User: A methionine on my target, a bacterial CBS domain-containing protein, lies against both helices of a minibinder.

Target: MELKDITKEAVTISEYATLAEAIDMMLTAHTNTLLVTDENGILVGEVSVSDLFDGIMPRNIDGDNALAFMESEAAFAEAVHAAHDTAVSDFMSCDFDSVHPNSSLMEVASIAIAHNRGRIPVVDHEDKPIGMISRQGLKHILGRFLHQK

Starting binder: SRRDYTPAEAAREAAAIKAYVKRLIAQYRRDSARLSPSERRRLRRRFRRIIRALLREFLSIKFGVSDDD

Folding the sequences together gives this model.
């Protein structure tokens, strides 16, 4: 098993794209995670469904509006519409490690374990995204070490 | 487990999160009532962080989505 066998195509979006564009990209590309790039195509973050929810939630959330938000579809819909043009850079996750196509399976497993990470971007030597290792790919690595040798 | 809830399991988990949020709000109000303004601001920031995390989990369960493809 080589790293390429568990690397899936990365779906990317600009850090200047909007929350609405991120939602549409996830729908069109059938993915729940986007890799975020700067103007030079360099990986600067990632956006997951959890990040979308965080971008939609009011910044000044408190106990009363939290309960209202949980109980009203209309309040949620209003929040989505209010947040639609928010830049991806405002709500993306920047706390990630990436690997290269020639990284060892052990190195990938070590990053996943050390950071409790469910996804790992694969980048070239200029830090431009070329793929992503999913949770399923990480399970295949563990299975290899269990059954091979 | 978290991503493969039946509709009934999802409803139970969402209700459990909502009940927990209600308990946290009550505790926050009790704790903040006897704090200085600076201590209260610090508690409020921590409370907001926790509530946002619980709302993310609630929404994930409610809409049946996760960060995984």
């Amino acid at each position: 098993m080589e790293l390429k066998d568990i690397t899936k195509e990365a779906v990317t979006i600009s850090e200047y794209a909007t929350l609405a564009e991120a939602i549409d990209m996830m729908l069109t590309a059938h993915t729940n995670t986007l890799l975020v790039t700067d103007e030079n195509g360099i990986l600067v973050g990632e956006v997951s469904v959890s990040d979308l929810f965080d971008g939609i939630m009011p910044r000044n959330i408190d106990g009363d509006n939290a309960l209202a938000f949980m109980e009203s579809e209309a309040a949620f819909a209003e929040a989505v519409h209010a947040a639609h043009d928010t830049a991806v850079s405002d709500f993306m996750s920047c706390d990630f490690d990436s690997v290269h196509p020639n990284s060892s399976l052990m190195e990938v497993a070590s990053i996943a374990i050390a950071h409790n990470r469910g996804r790992i971007p694969v980048v070239d030597h200029e830090d431009k995204p070329i793929g992503m290792i999913s949770r399923q790919g990480l399970k295949h690595i563990l299975g290899r070490f269990l059954h091979q040798k | 487990s978290r991503r493969d809830y039946t509709p009934a399991e999802a409803a139970r988990e969402a209700a459990a999160i909502k009940a927990y949020v209600k308990r946290l709000i009550a505790q926050y109000r009790r704790d903040s009532a006897r704090l200085s303004p600076s201590e209260r601001r610090r508690l409020r920031r921590r409370f907001r962080r926790i509530i946002r995390a619980l709302l993310r989990e609630f929404l994930s369960i409610k809409f049946g989505v996760s960060d995984d493809d």

Model: That is target M70. Binder helix 2 also covers target F53, and the acidic tail reaches target R119 and R135. All structures and effects of changes here are inferred by computation, not measured.

User: How does binding shift with K22→D and V65→I?

Model: It is predicted to shift downward, so the start remains the running best. In helix 1, the short D22 nearly loses target L67. In the tail, I65 keeps target V49 but loses F53. Either loss could matter.

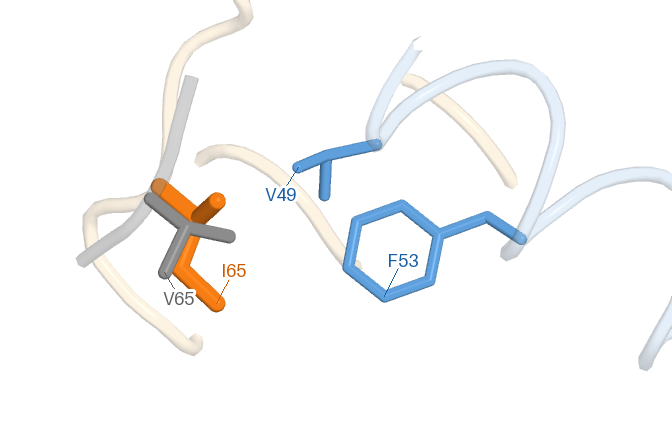
V65→I beside target V49 and F53, with the old side chain gray, the new orange and target residues blue. Each close-up shows one of several predicted models, with close polar atoms joined by dashes; the description keeps to bonds found in a majority of the models.

User: Do L59→E and D67→N make a better or worse binder?

Model: A far worse one, as predicted, with no reliable pose. In helix 2, L59 lay against target F53, F69 and F76, a poor setting for a charge. The tail's D67 hydrogen-bonded to target S48 and S50, and asparagine removes its charge.

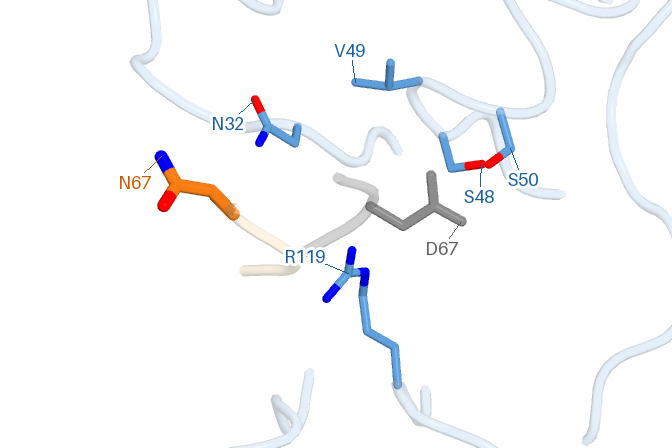
D67→N, overlaid on the earlier pose, with target N32, S48, V49, S50 and R119.

User: What do R48→L and R56→Q do to the bound state?

Model: The modelled complex is destabilised. Both sit in helix 2. Leucine cannot make R48's hydrogen bond to the target I61 backbone, and neutral glutamine gives up R56's salt bridge to target D54.

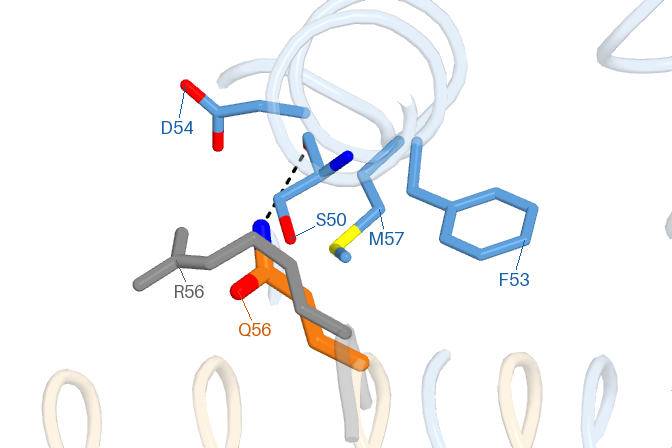
R56→Q with target S50, F53, D54 and M57.

User: With R52→W and D68→Y, does the binder hold on differently?

Model: Yes, it is expected to lose hold. Both aromatics still touch the target, but salt bridges disappear: R52's to target D54, and D68's to target R119 and R135. Packing apparently cannot replace those charge pairs.

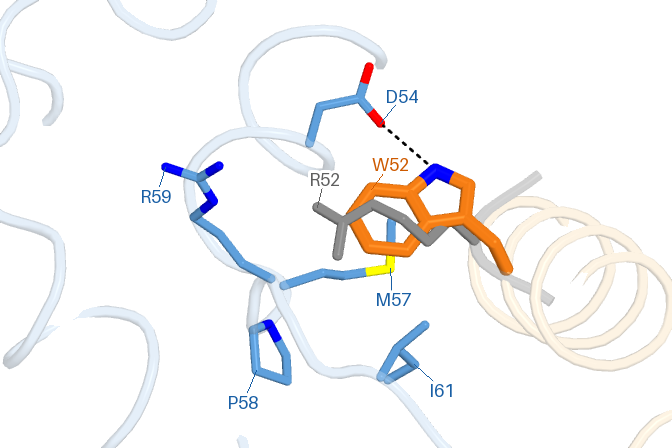
R52→W with target D54, M57, P58, R59 and I61.

User: Does binding shift with R56→K and K62→Y?

Model: Predicted binding shifts upward, making this variant the running best. K56 keeps the bridge to target D54, hydrogen-bonds to S50 and packs against F53. Near the end of helix 2, where K62 had no lasting contact, tyrosine lies against target E73 and hydrogen-bonds to it. Either change may be responsible.

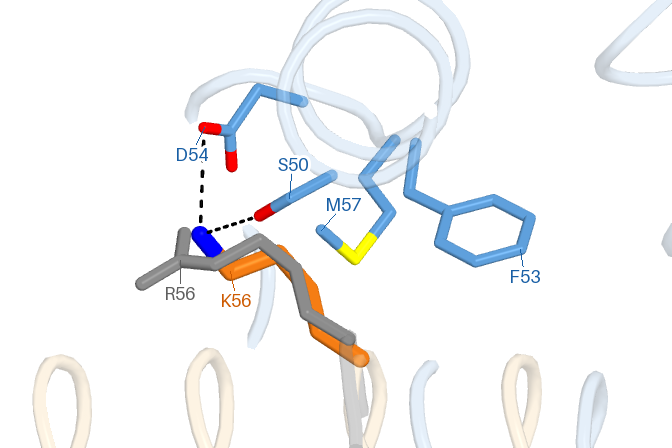
R56→K with target S50, F53, D54 and M57.

User: Is the binder better or worse with R29→Q and S66→L?

Model: Worse, by prediction. Q29 loses helix 1's salt bridge to target D64. The tail's L66 keeps the backbone hydrogen bond to target N32, but its greasy side chain finds no partner.

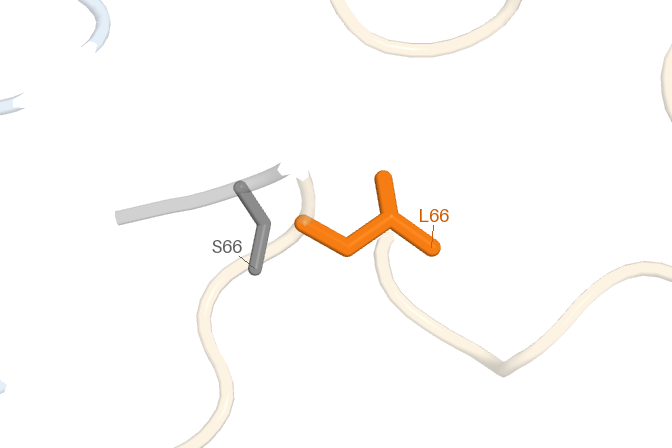
S66→L, with no target residue near enough to draw.

User: How do I25→V and D67→A affect the bound state?

Model: It is computed to be destabilised. V25 in helix 1 still meets target G63. A67, however, loses the aspartate's hydrogen bonds around target S48, V49 and S50, the likelier cost.

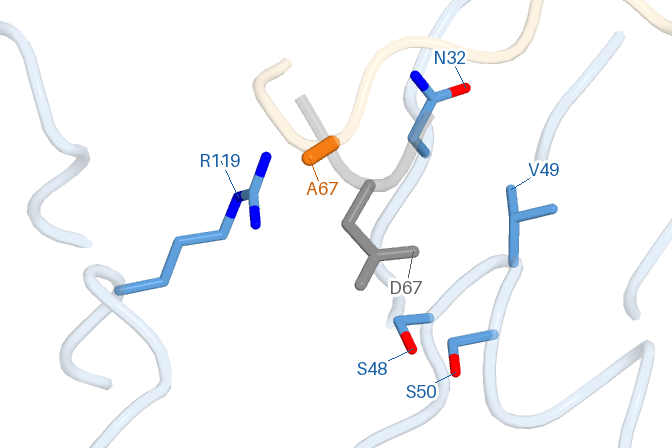
D67→A with target N32, S48, V49, S50 and R119.

User: Do F47→Y and F58→L alter its hold?

Model: Yes, its predicted hold is far weaker. In helix 2, Y47 leaves target G63. L58 still touches target M70, but binder L55 loses target A66 and F69. The ring at 58 may help seat this helix.

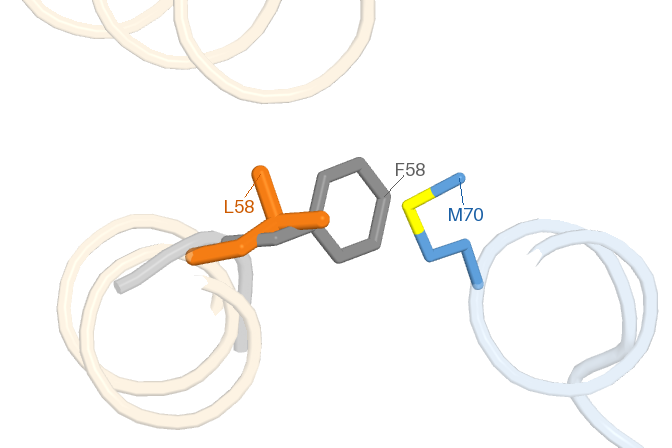
F58→L with target M70.

User: Which way does binding shift with L59→V and D67→N?

Model: Far downward, in the prediction. The shorter V59 reaches target F53 but no longer F76. N67 only grazes target V49 and S50, whose backbone NH groups probably prefer a carboxylate.

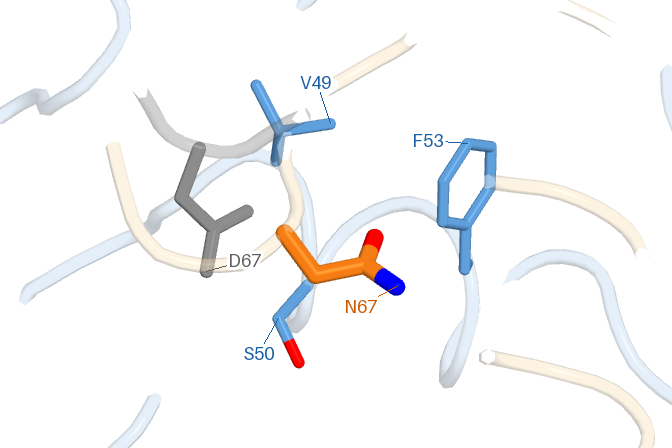
D67→N, with the old binder overlaid on the new pose, beside target V49, S50 and F53.

User: Would F47→H and S60→F give a better or worse binder?

Model: A better predicted binder, which becomes the running best. H47 only brushes target G63. In helix 2, S60 scarcely reached target F53, whereas phenylalanine covers V49, S50 and F53. That added nonpolar packing plausibly helps, though the changes are not separated.

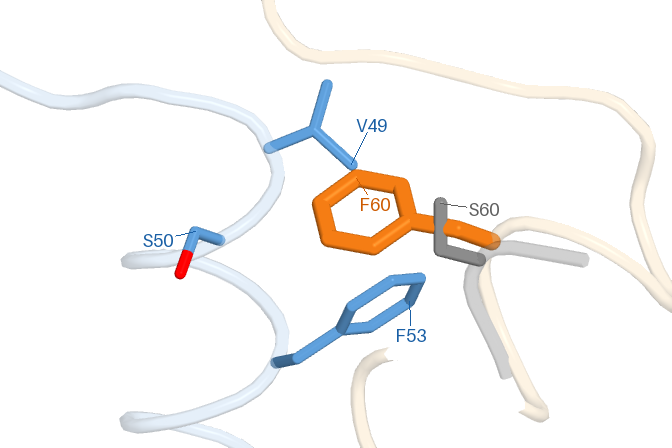
S60→F with target V49, S50 and F53.

User: What is the impact of K22→R and R48→Q on the bound state?

Model: The modelled state is essentially unaltered, so the running best stays. R22 preserves the lysine's packing on target L67 and salt bridge to E71. Q48 makes only glancing contact with target N60, where R48 packed, apparently at little cost.

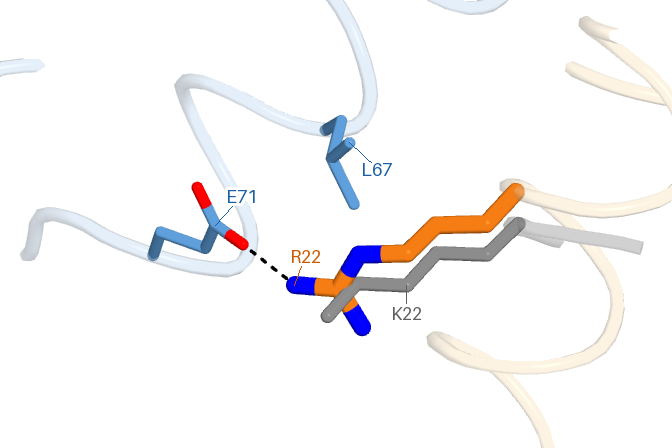
K22→R with target L67 and E71.

User: Does it hold differently with K56→M and F58→L?

Model: Yes, it is predicted to lose much of its hold. Methionine packs in the lysine's place but forfeits the bridge to target D54 and hydrogen bond to S50. L58 again offers target M70 a smaller, nonaromatic surface.

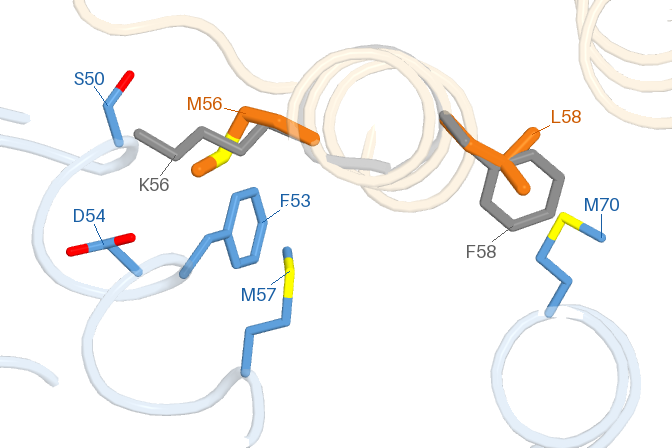
K56→M and F58→L with target S50, F53, D54, M57 and M70.

User: Any shift in binding with F58→Y and D68→E?

Model: No real shift is predicted, and neither is carried forward. Y58 keeps a ring on target M70 and adds a hydrogen bond to its backbone. E68 still pairs with target R135, though not R119.

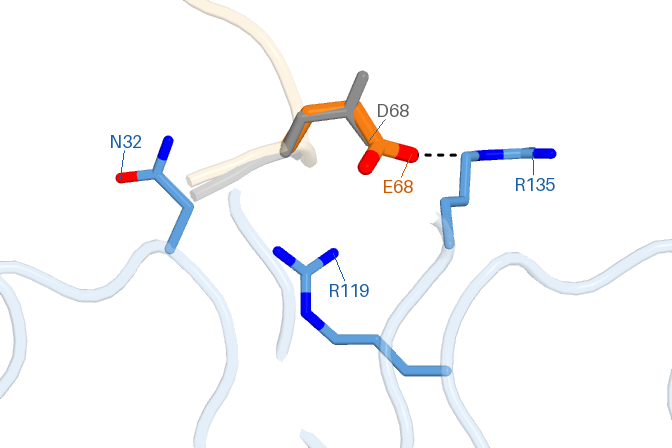
D68→E with target N32, R119 and R135.

User: Is it a better or worse binder with I51→H and F58→I?

Model: Far worse, as modelled. H51 in helix 2 still meets target D62 and G63, and I58 still meets M70, while binder R52 and L55 lose target I61. Losing the ring at 58 is a recurring suspect, but the histidine may contribute.

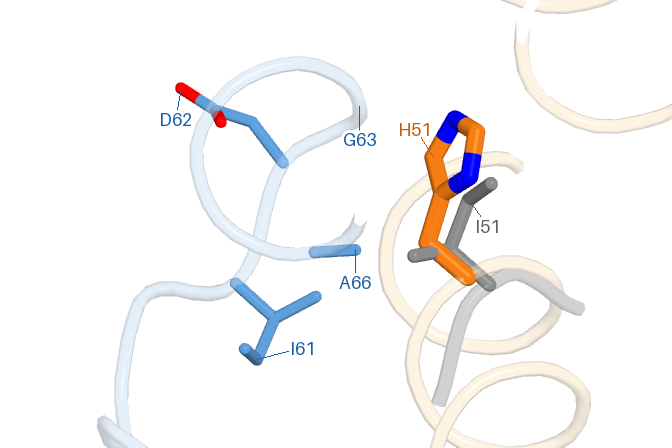
I51→H with target I61, D62, G63 and A66.

User: How does the bound state respond to K22→R and L59→F?

Model: It is predicted to be destabilised. R22 keeps the lysine's partners, and F59 adds target F69 to F53 and F76, so the contacts don't explain this. Arginine was tolerated earlier, which suggests the bulkier ring fits poorly.

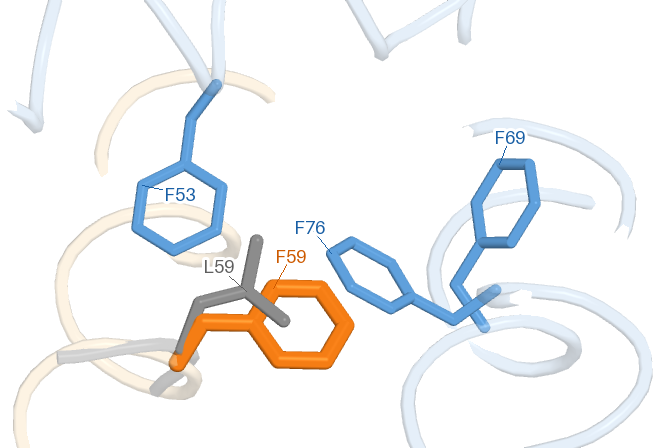
L59→F with target F53, F69 and F76.

User: Do R48→L and D69→L change how it holds on?

Model: Yes, the computed hold weakens. L48 moves from target N60 to D62. At the tail's tip, L69 packs against target K8, M132 and S134, but gives up hydrogen bonds to T31 and N32 and a salt bridge to R119, probably a poor trade.

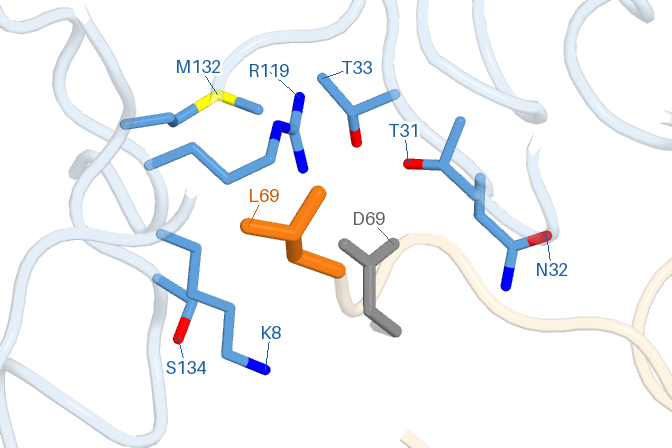
D69→L with target K8, T31, N32, T33, R119, M132 and S134.

User: Does binding shift with L54→E and F58→Y?

Model: Predicted binding stays about level, leaving the running best in place. Binder position 54 in helix 2 hardly meets target M70 with either side chain. Y58 again packs on M70 and bonds to its backbone, without evident gain.

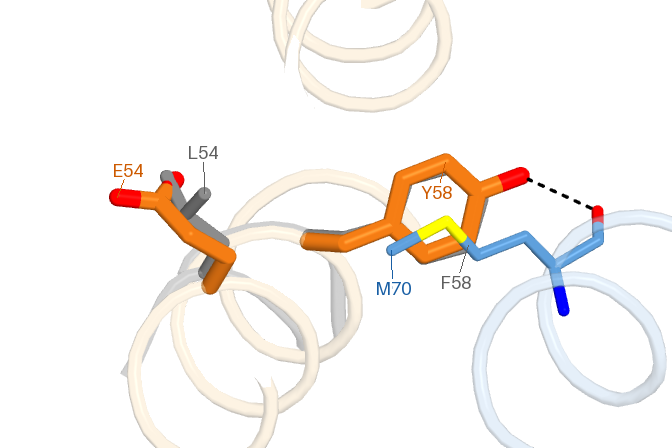
F58→Y and L54→E with target M70.

User: Which design is best overall, and what does this target want?

Model: The best carries F47→H, R56→K, S60→F and K62→Y, with a confidently modelled interface and better predicted binding than the start.

Final binder: SRRDYTPAEAAREAAAIKAYVKRLIAQYRRDSARLSPSERRRLRRRHRRIIRALLKEFLFIYFGVSDDD

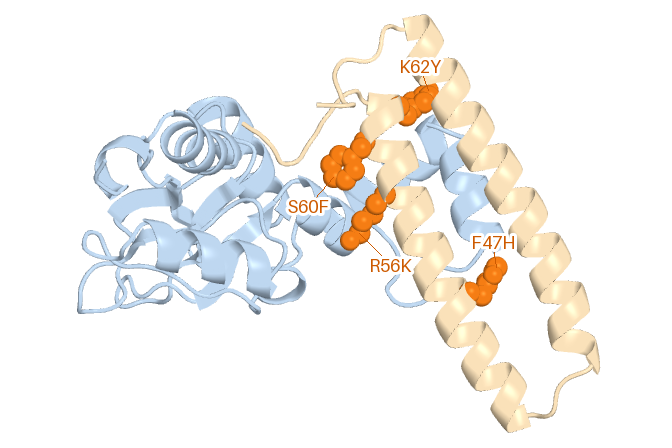
The whole final complex, with the target pale blue, the binder pale orange and changed side chains as orange spheres.

Changes came in pairs, so individual roles are inferred. The predictions favor a nonpolar core on helix 2: L55, leucine at 59 against target F53 and F76, phenylalanine at 60 over target V49 and F53, and phenylalanine or tyrosine at 58 on target M70.

Around it they favor positive side chains at binder 52 and 56 for target D54, at 22 for target E71 and at 29 for target D64, plus tyrosine at 62 for target E73. The tail does best acidic, with aspartate at 67 beside target S48 to S50, and carboxylates at 68 and 69 near target R119 and R135.

They argue against aliphatic side chains at binder 58, replacing L59 or D67, leucine at 48, and trading salt bridges for packing.